The target is a nicotinamidase from Actinomycetota, an enzyme that hydrolyses nicotinamide to nicotinic acid. Its site centres on the V92–D95 strand and the preceding loop residues I90 and D91. Around them lie T111, the helical residues S112, T116 and R120, and E45, L46 and W53.

Target sequence: MAGALIVVDLQNDFTPGEPGGALAVPDGHAIVSRVNELARSERFELVVATRDWHPPDHSQFDEQGGSWPVHCVQATEGAELHPDLDRHVIDVILDKGQHSGSDGYSAFEDTSLAETLRARGVNSVTVVGLATDVCVLNTGRDALREGFHVTVDREGTRGIDLEAGDSERALQELRGLGATIT

The starting binder is a 124-residue nanobody: EVQLLESGGGEVQPGGSLRLSCAASGFTFSDSIMSWYRQAPGKQREWVSTITPSGSTYYAESVKGRFTISRDNAKNTLYLQMSSLRAEDTAVYYCAKSEAPDIIFINPDLIGYWGQGTLVTVKP

Predicted complex (target, then binder):
């Protein structure tokens, strides 16, 4: 079974640190070791890392009337992949959310991800990254809709939990739609 | 059919400069992310630089500040201006087209087509 690892948005603005990211996911940096373990395992024919890559005036930003603080702005340090992510094992880096008509909540939204996976004969994906209850959830939904077998590696993701339990509800929703949660 | 033709290589002294060109055909150049890669003798091919359709540029740490990627969409030509050349820059240089407009990096081992490249030799 040809599989890919999708590392969703493991970026500086989504992780705690010194200084912390603009939209840091609680304990978000803790997933890096698990993500590297999976990426190095050679179990995947393709390892894809995605980046939120927003214009500075993206409509989702609170300064533009949206819900999120400014984050992952194109060509800024906040938008770069986390420095501890092992770049040597990443096969593809893909940008999303690049204009106001696209929020980039899913790695499939207005991107070439599905076509890229299919062109390489991939029929299953393992999804890790940030955040469980936003971009991981939406990426998992879309991957199922696109016809992929979907696994979400629980240890490899962390959620925002704006409401208590949001991450667990997201994982249960994906399971109910047919994903394997490991 | 995608065709990419590299040129402009040659011999230079340390500290010298060269400009490489890549003539492209068989695809919509102005919509494509374009990259340079290089392969030193006995080494694996490595990524050097990428330029997007909008003109955003990215560089490997080893060349940052010394190399400048550019494009001329009217001529379907990609360029690499190399300066402050060092012995470790000796390699065959290749250009490549990204398979999609949102992919800014691809592992060169996954690229199925390479041209002949253009040889850059920095004398000891």
């Amino acid at each position: 079974m040809a599989g890919a690892l999708i590392v969703v948005d493991l970026q500086n603005d989504f992780t705690p640190g010194e200084p912390g990211g603009a939209l840091a996911v609680p304990d978000g940096h803790a997933i890096v070791s698990r993500v590297n373990e999976l990426a190095r395992s050679e179990r995947f024919e393709l390892v894809v890392a995605t980046r939120d890559w927003h214009p500075p005036d993206h409509s989702q930003f609170d300064e533009q009337g949206g819900s999120w603080p400014v984050h992952c702005v194109q060509a800024t340090e906040g938008a770069e992949l986390h420095p501890d992510l092992d770049r040597h094992v990443i096969d593809v880096i893909l940008d999303k959310g690049q204009h106001s008509g696209s929020d980039g909540y899913s790695a499939f939204e207005d991107t070439s991800l599905a076509e890229t996976l299919r062109a390489r004969g991939v029929n299953s994906v393992t999804v890790v990254g940030l955040a469980t209850d936003v971009c991981v959830l939406n990426t998992g939904r879309d991957a199922l809709r696109e016809g992929f077998h979907v696994t979400v590696d629980r240890e490899g993701t962390r959620g925002i939990d704006l409401e208590a339990g949001d991450s667990e509800r997201a994982l249960q929703e994906l399971r109910g739609l047919g994903a394997t949660i490991t | 059919e995608v065709q990419l033709l590299e040129s402009g290589g040659g011999e230079v002294q340390p500290g010298g400069s060269l400009r490489l060109s890549c003539a492209a055909s068989g695809f919509t150049f102005s919509d494509s992310i374009m990259s340079w890669y290089r392969q030193a003798p006995g080494k694996q091919r490595e990524w050097v630089s990428t330029i997007t359709p909008s003109g955003s540029t990215y560089y490997a740490e080893s060349v940052k500040g010394r190399f400048t990627i550019s494009r001329d969409n009217a001529k379907n030509t990609l360029y690499l201006q190399m300066s402050s050349l060092r012995a470790e820059d000796t390699a065959v240089y290749y250009c490549a087209k990204s398979e999609a407009p949102d992919i800014i990096f691809i592992n060169p081992d996954l690229i199925g087509y390479w041209g002949q490249g253009t040889l850059v030799t920095v004398k000891p």

Numbering runs sequentially along each chain and follows no antibody scheme. All structures and outcomes here are computed predictions, not measurements.

At the start, the binder's CDR3 lies along target D91–D95, making backbone hydrogen bonds through D102, I104, F105 and N107. Binder I103 rests against target V92 and T116, binder E99 and L110 meet target R120, and Y58 in CDR2 touches target W53.

Step 1 introduces D102R/L110F into CDR3, and predicted binding weakens sharply. Binder D102 sits against target L94, T111 and S112, hydrogen bonding to the side chain and backbone of S112, while binder L110 touches target D91 and R120. The variant has no reliable pose, and the effects of the two replacements cannot be separated.

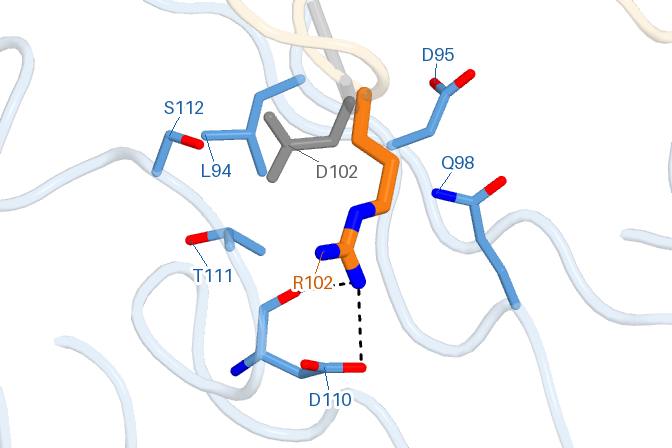
D102R beside target L94, D95, T111 and S112, with the old side chain in gray, the new one in orange and target residues in blue. Each close-up shows one of several predicted models, with close polar atoms joined by dashes; the text goes by what most predictions agree on, which may be fewer bonds.

In step 2, L110P weakens the modelled association relative to the starting design. Binder position 110 leaves target D91 and R120, and binder F105 loses its packing and backbone bond with target I93. New contacts, including a salt bridge from binder D109 to target R120, do not compensate. Proline's constrained backbone may shift the loop along the strand.

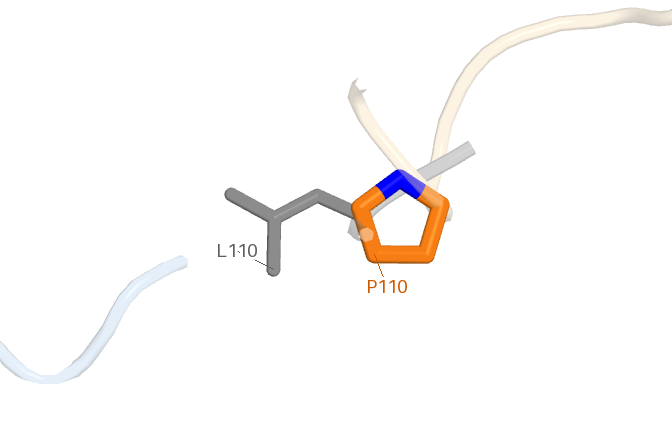
L110P, with the old binder laid onto the new pose.

Step 3 alters the binder by D102L/F105Y, and its predicted grip loosens greatly. Leucine is close to aspartate in size, but its side chain cannot hydrogen bond to target S112. The complex is too uncertain to show whether tyrosine keeps the phenylalanine's contacts with target D91 and I93.

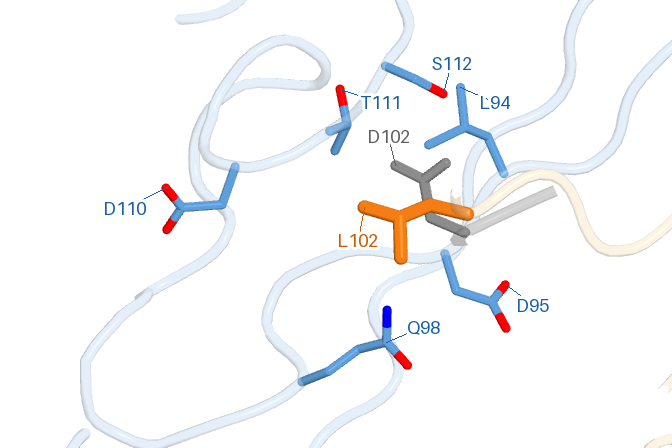
D102L beside target L94, D95, T111 and S112.

For step 4, D102H/L110V, expected binding moves steeply downward. Histidine puts a bulkier, mostly neutral ring where the carboxylate meets target S112, and valine shortens the side chain facing target D91 and R120. No dependable pose emerges.

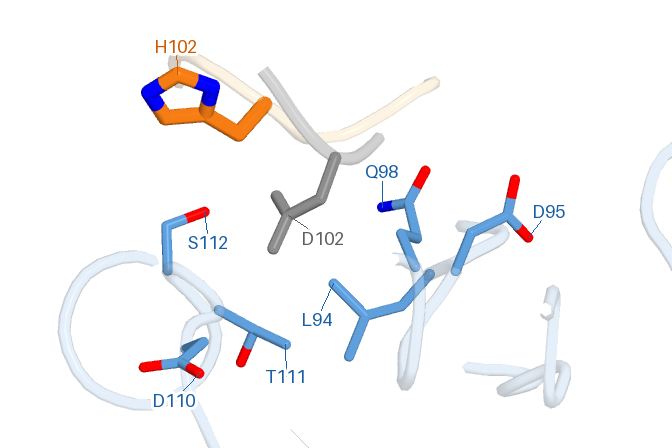
D102H near target L94, D95, T111 and S112.

Step 5, D102I, is predicted to strongly disfavor complex formation. This replacement alone leaves the binder without a credible placement. The likely reason is that a small carboxylate suits the hydrogen bond donors of target S112, and a branched hydrocarbon cannot satisfy them.

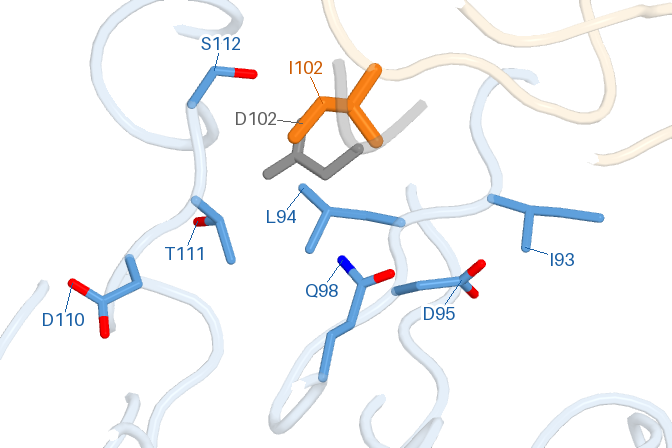
D102I with target I93, L94, D95, T111 and S112.

When step 6 introduces S54G/E99W, predicted binding improves. In CDR3, E99 trades its salt bridge with target R120 for tryptophan packing against target V92, T116 and R120, while binder L110 loses touch with that arginine. A broad ring may gain more from covering this patch than an exposed charge pair provides. Position 54 in CDR2 has no stable contact before or after, though its contribution cannot be excluded. Both replacements are carried forward.

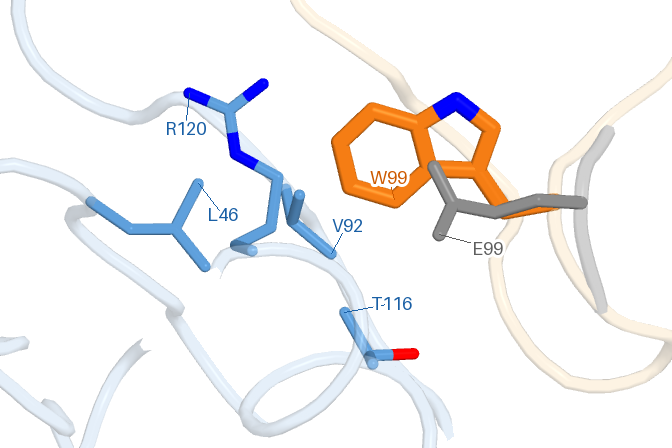
E99W among target L46, V92, T116 and R120.

Relative to the best design so far, D102Y/I106K in step 7 greatly weakens the computed association. Binder I106 only grazes target D91, whereas D102 is closely engaged with target S112. The variant cannot be placed reliably, and losing the aspartate is probably explanation enough.

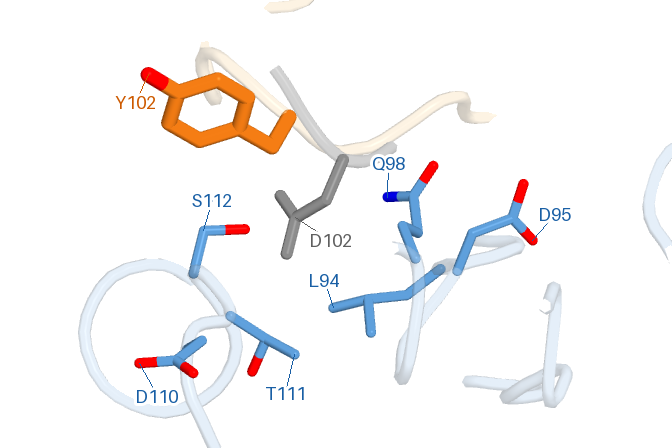
D102Y laid onto the earlier design's pose, near target L94, D95, T111 and S112.

Step 8 makes Y58F/F105L, and the modelled grip becomes much looser. Without its hydroxyl, binder residue 58 loses the hydrogen bond and packing with target W53 and only brushes target R51 and E80. Binder L105 gives up the packing and backbone bond with target I93, while neighbouring I106 bonds to the backbone of target D91. Either replacement could account for the loss.

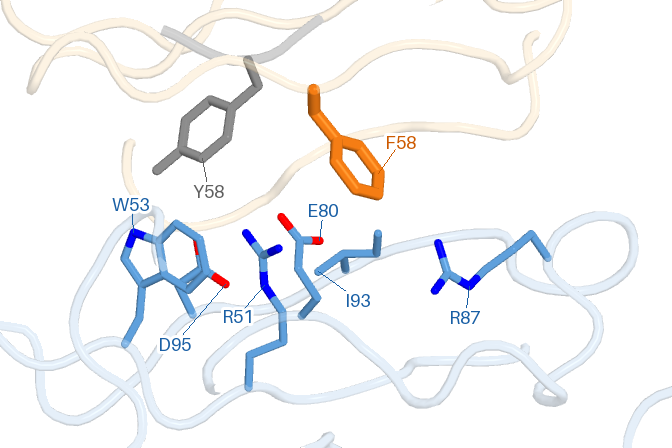
Y58F with target R51, W53 and E80.

With F105L/N107D in step 9, predicted binding falls steeply. Binder L105 again leaves target I93, this time settling against V92. Binder D107 keeps its backbone bond to target D91 and gains a salt bridge with target R120, but it brings a negative charge close to that of D91. Binder W99 also loses target V92 and R120. Repulsion and disturbed packing may both contribute.

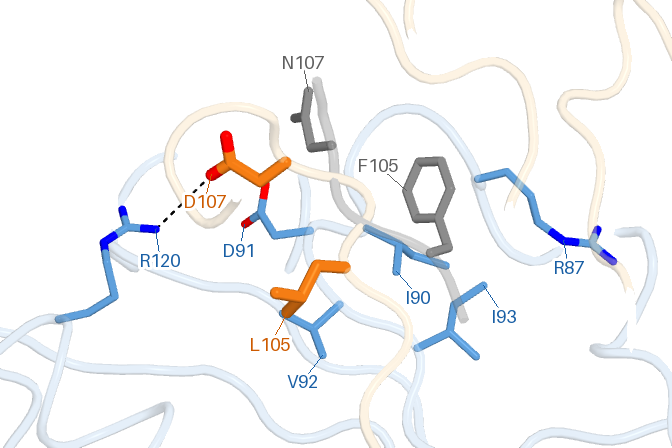
F105L/N107D beside target D91, V92, I93 and R120.

Step 10, T52S/S98T, is expected to disfavor the complex heavily. Neither binder position, in CDR2 and CDR3 respectively, holds a lasting target contact before or after. Binder W99 loses its packing against target V92, but the contacts do not really explain so large a drop.

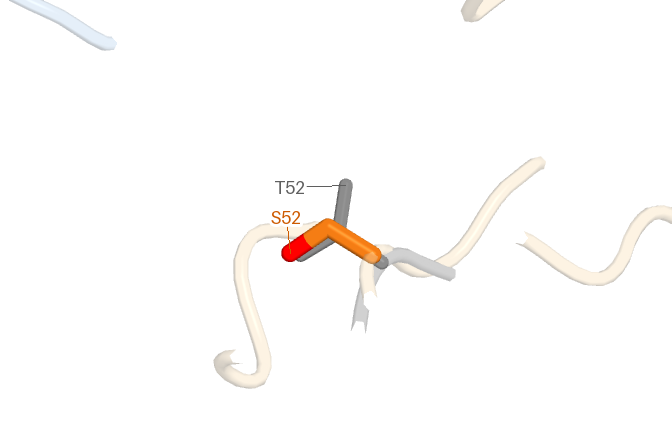
T52S in the binder.

Once step 11 introduces L110K/G112P, modelled binding improves. Binder K110 keeps the contact with target D91, adds packing against target L46 and hydrogen bonds to the backbone of target E45. Lysine's long stem and charged tip plausibly suit this mix of nonpolar and acidic residues. Binder P112, like the glycine, makes no steady contact, although it may stiffen the base of CDR3. The pair is kept, with the credit undivided.

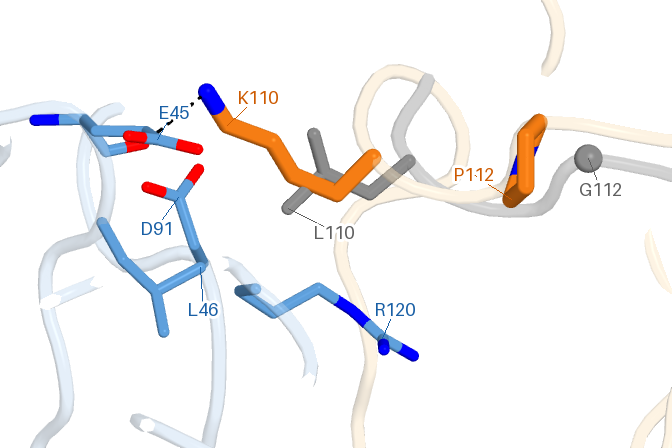
L110K/G112P with target E45, L46, D91 and R120.

Against this new best design, D102I/I103S in step 12 severely weakens the predicted association. It removes both the carboxylate facing target S112 and the hydrophobic side chain covering target V92, L94 and T116. No trustworthy pose remains. Since D102I does that alone, little can be concluded about the serine.

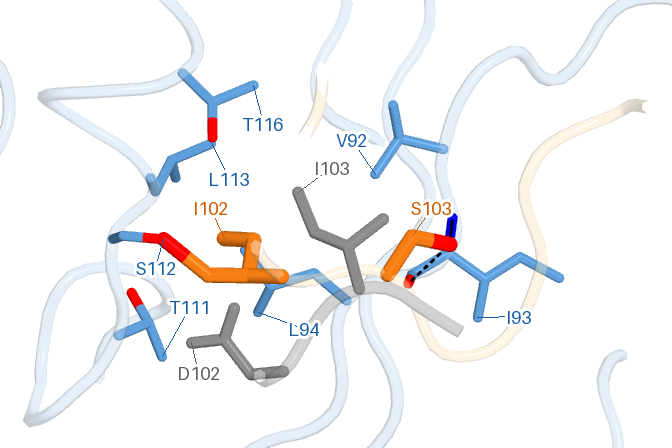
D102I/I103S near target V92, L94, S112 and T116.

Step 13 changes the binder by Y58A/F105E, loosening its computed grip. Alanine no longer reaches target W53. Binder E105 touches target V92 but loses the packing and backbone bond with target I93, and binder W99 shifts from target L46, V92 and R120 toward A119. A charged side chain seems a poor substitute for a ring between the target's acidic D91 and nonpolar I93, though the alanine may share the blame.

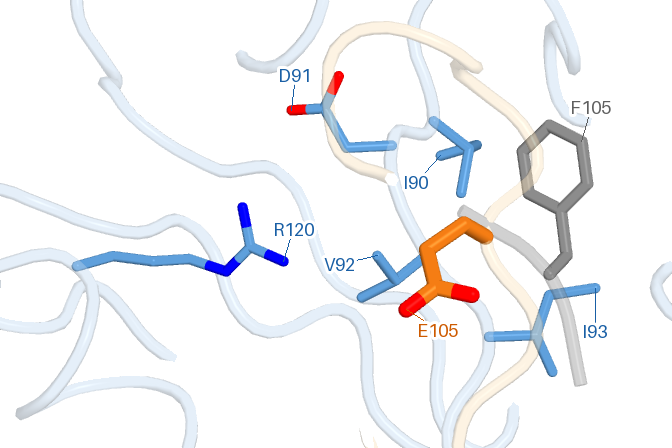
F105E beside target D91, V92, I93 and R120.

For F105Y/N107V in step 14, the predicted direction of binding is sharply downward. Binder Y105 retains the phenylalanine's contacts. Binder V107 keeps its packing and backbone bond with target D91, losing only the side-chain hydrogen bond. That modest change does not clearly account for the size of the decline, and neither replacement is isolated.

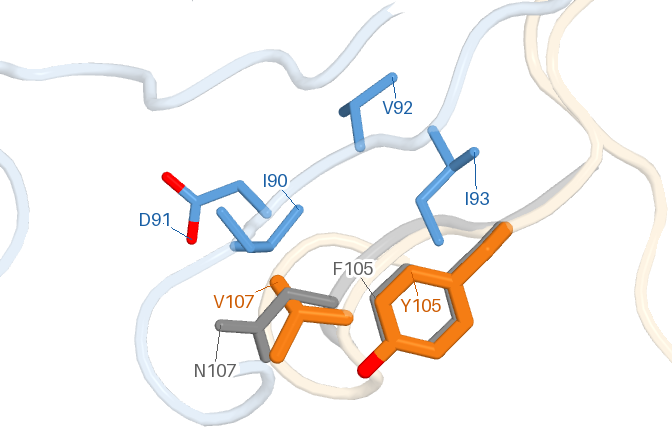
F105Y/N107V along target I90, D91, V92 and I93.

Step 15, Y58W/N107Q, is computed to make complex formation far less favorable. Binder W58 still lies against target W53, while the longer Q107 exchanges a side-chain bond with target D91 for bonds to the backbone of target H88 and I90. Binder K110 swaps target E45 for a salt bridge with D91, and binder W99 loses target V92. The larger side chains may displace their neighbours despite the new polar contacts.

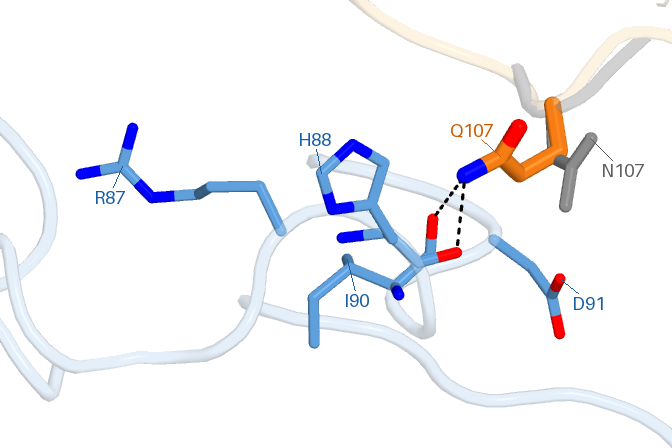
N107Q near target R87, H88, I90 and D91.

If W99S/I103K is introduced, as in step 16, expected binding weakens drastically. Together, binder W99 and I103 cover target L46, V92, L94, T116 and R120, and without them the pose is unreliable. Serine is probably too small for this largely nonpolar surface, and lysine would bring positive charge near the target's arginine.

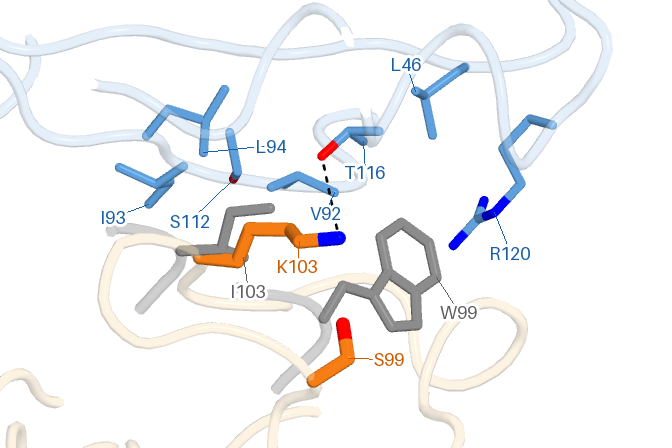
W99S/I103K among target L46, V92, L94, T116 and R120.

Relative to the best design so far, S98G in step 17 strengthens the predicted association. Neither residue makes a steady target contact, so the effect appears indirect. Binder F105 gains packing against target V92, while binder N107 loses its side-chain bond to target D91 and binder K110 leaves target L46. Glycine may let CDR3 settle more comfortably, which would also fit the poor showing of the pair containing the bulkier S98T. The replacement is carried forward.

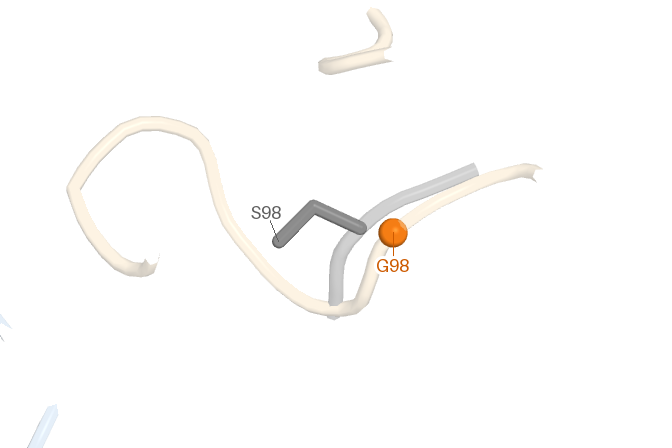
S98G in the binder.

Step 18 alters the binder by Y58H/I106L, and its modelled grip is greatly loosened. Binder H58 touches target W53 without the tyrosine's hydrogen bond. Binder residue 106, previously marginal, now lies against target I90 and I93 and bonds to the backbone of D91. However, binder I104 loses its packing on target I93, and binder W99 leaves target L46 and V92. The local gain may come at the expense of the rest of the loop, though the histidine could also be responsible.

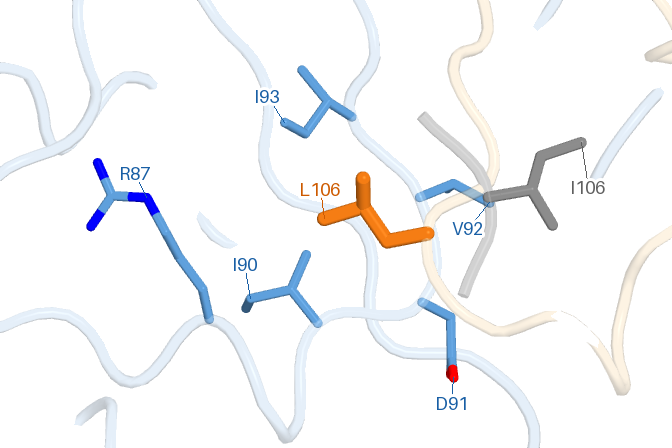
I106L beside target I90, D91, V92 and I93.

The best design overall is that of step 17, carrying S54G/S98G/E99W/L110K/G112P. It is predicted to bind far better than the start, with a confidently modelled interface.

Its sequence is: EVQLLESGGGEVQPGGSLRLSCAASGFTFSDSIMSWYRQAPGKQREWVSTITPGGSTYYAESVKGRFTISRDNAKNTLYLQMSSLRAEDTAVYYCAKGWAPDIIFINPDKIPYWGQGTLVTVKP

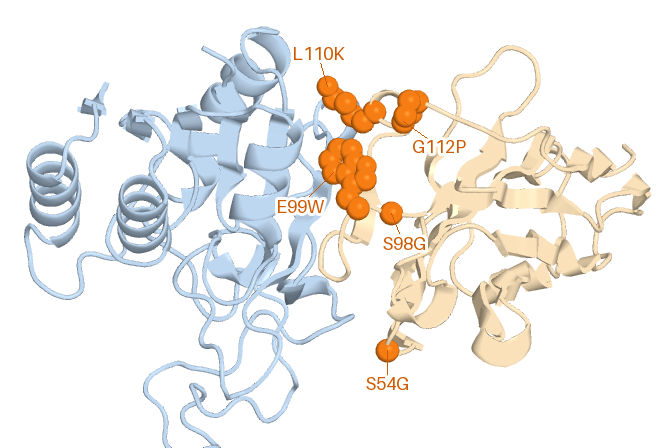
The whole final complex, with the target in pale blue, the binder in pale orange and side chains that differ from the start as orange spheres.

The predictions favor a CDR3 that pairs its backbone with target D91, I93 and D95 through binder positions 102, 104, 105 and 107. The clearest preference is for aspartate at 102, facing target S112, since every variant with an aliphatic, aromatic or basic residue there loses a reliable pose. They also favor broad hydrophobic cover of target L46, V92, L94 and T116 by binder W99 and I103, with binder I104 and F105 against target I93.

At the edges, the favored binder has tyrosine at 58 against target W53, a compact, neutral asparagine at 107 beside target D91, and lysine at 110 reaching target E45. These preferences, like the hydrophobic ones, rest on paired replacements or contacts alone and are less certain. Glycine at binder position 98 helps on its own. The predictions argue against proline at 110, acidic residues near target D91, and replacements that gain new contacts while pulling binder W99 or F105 out of place.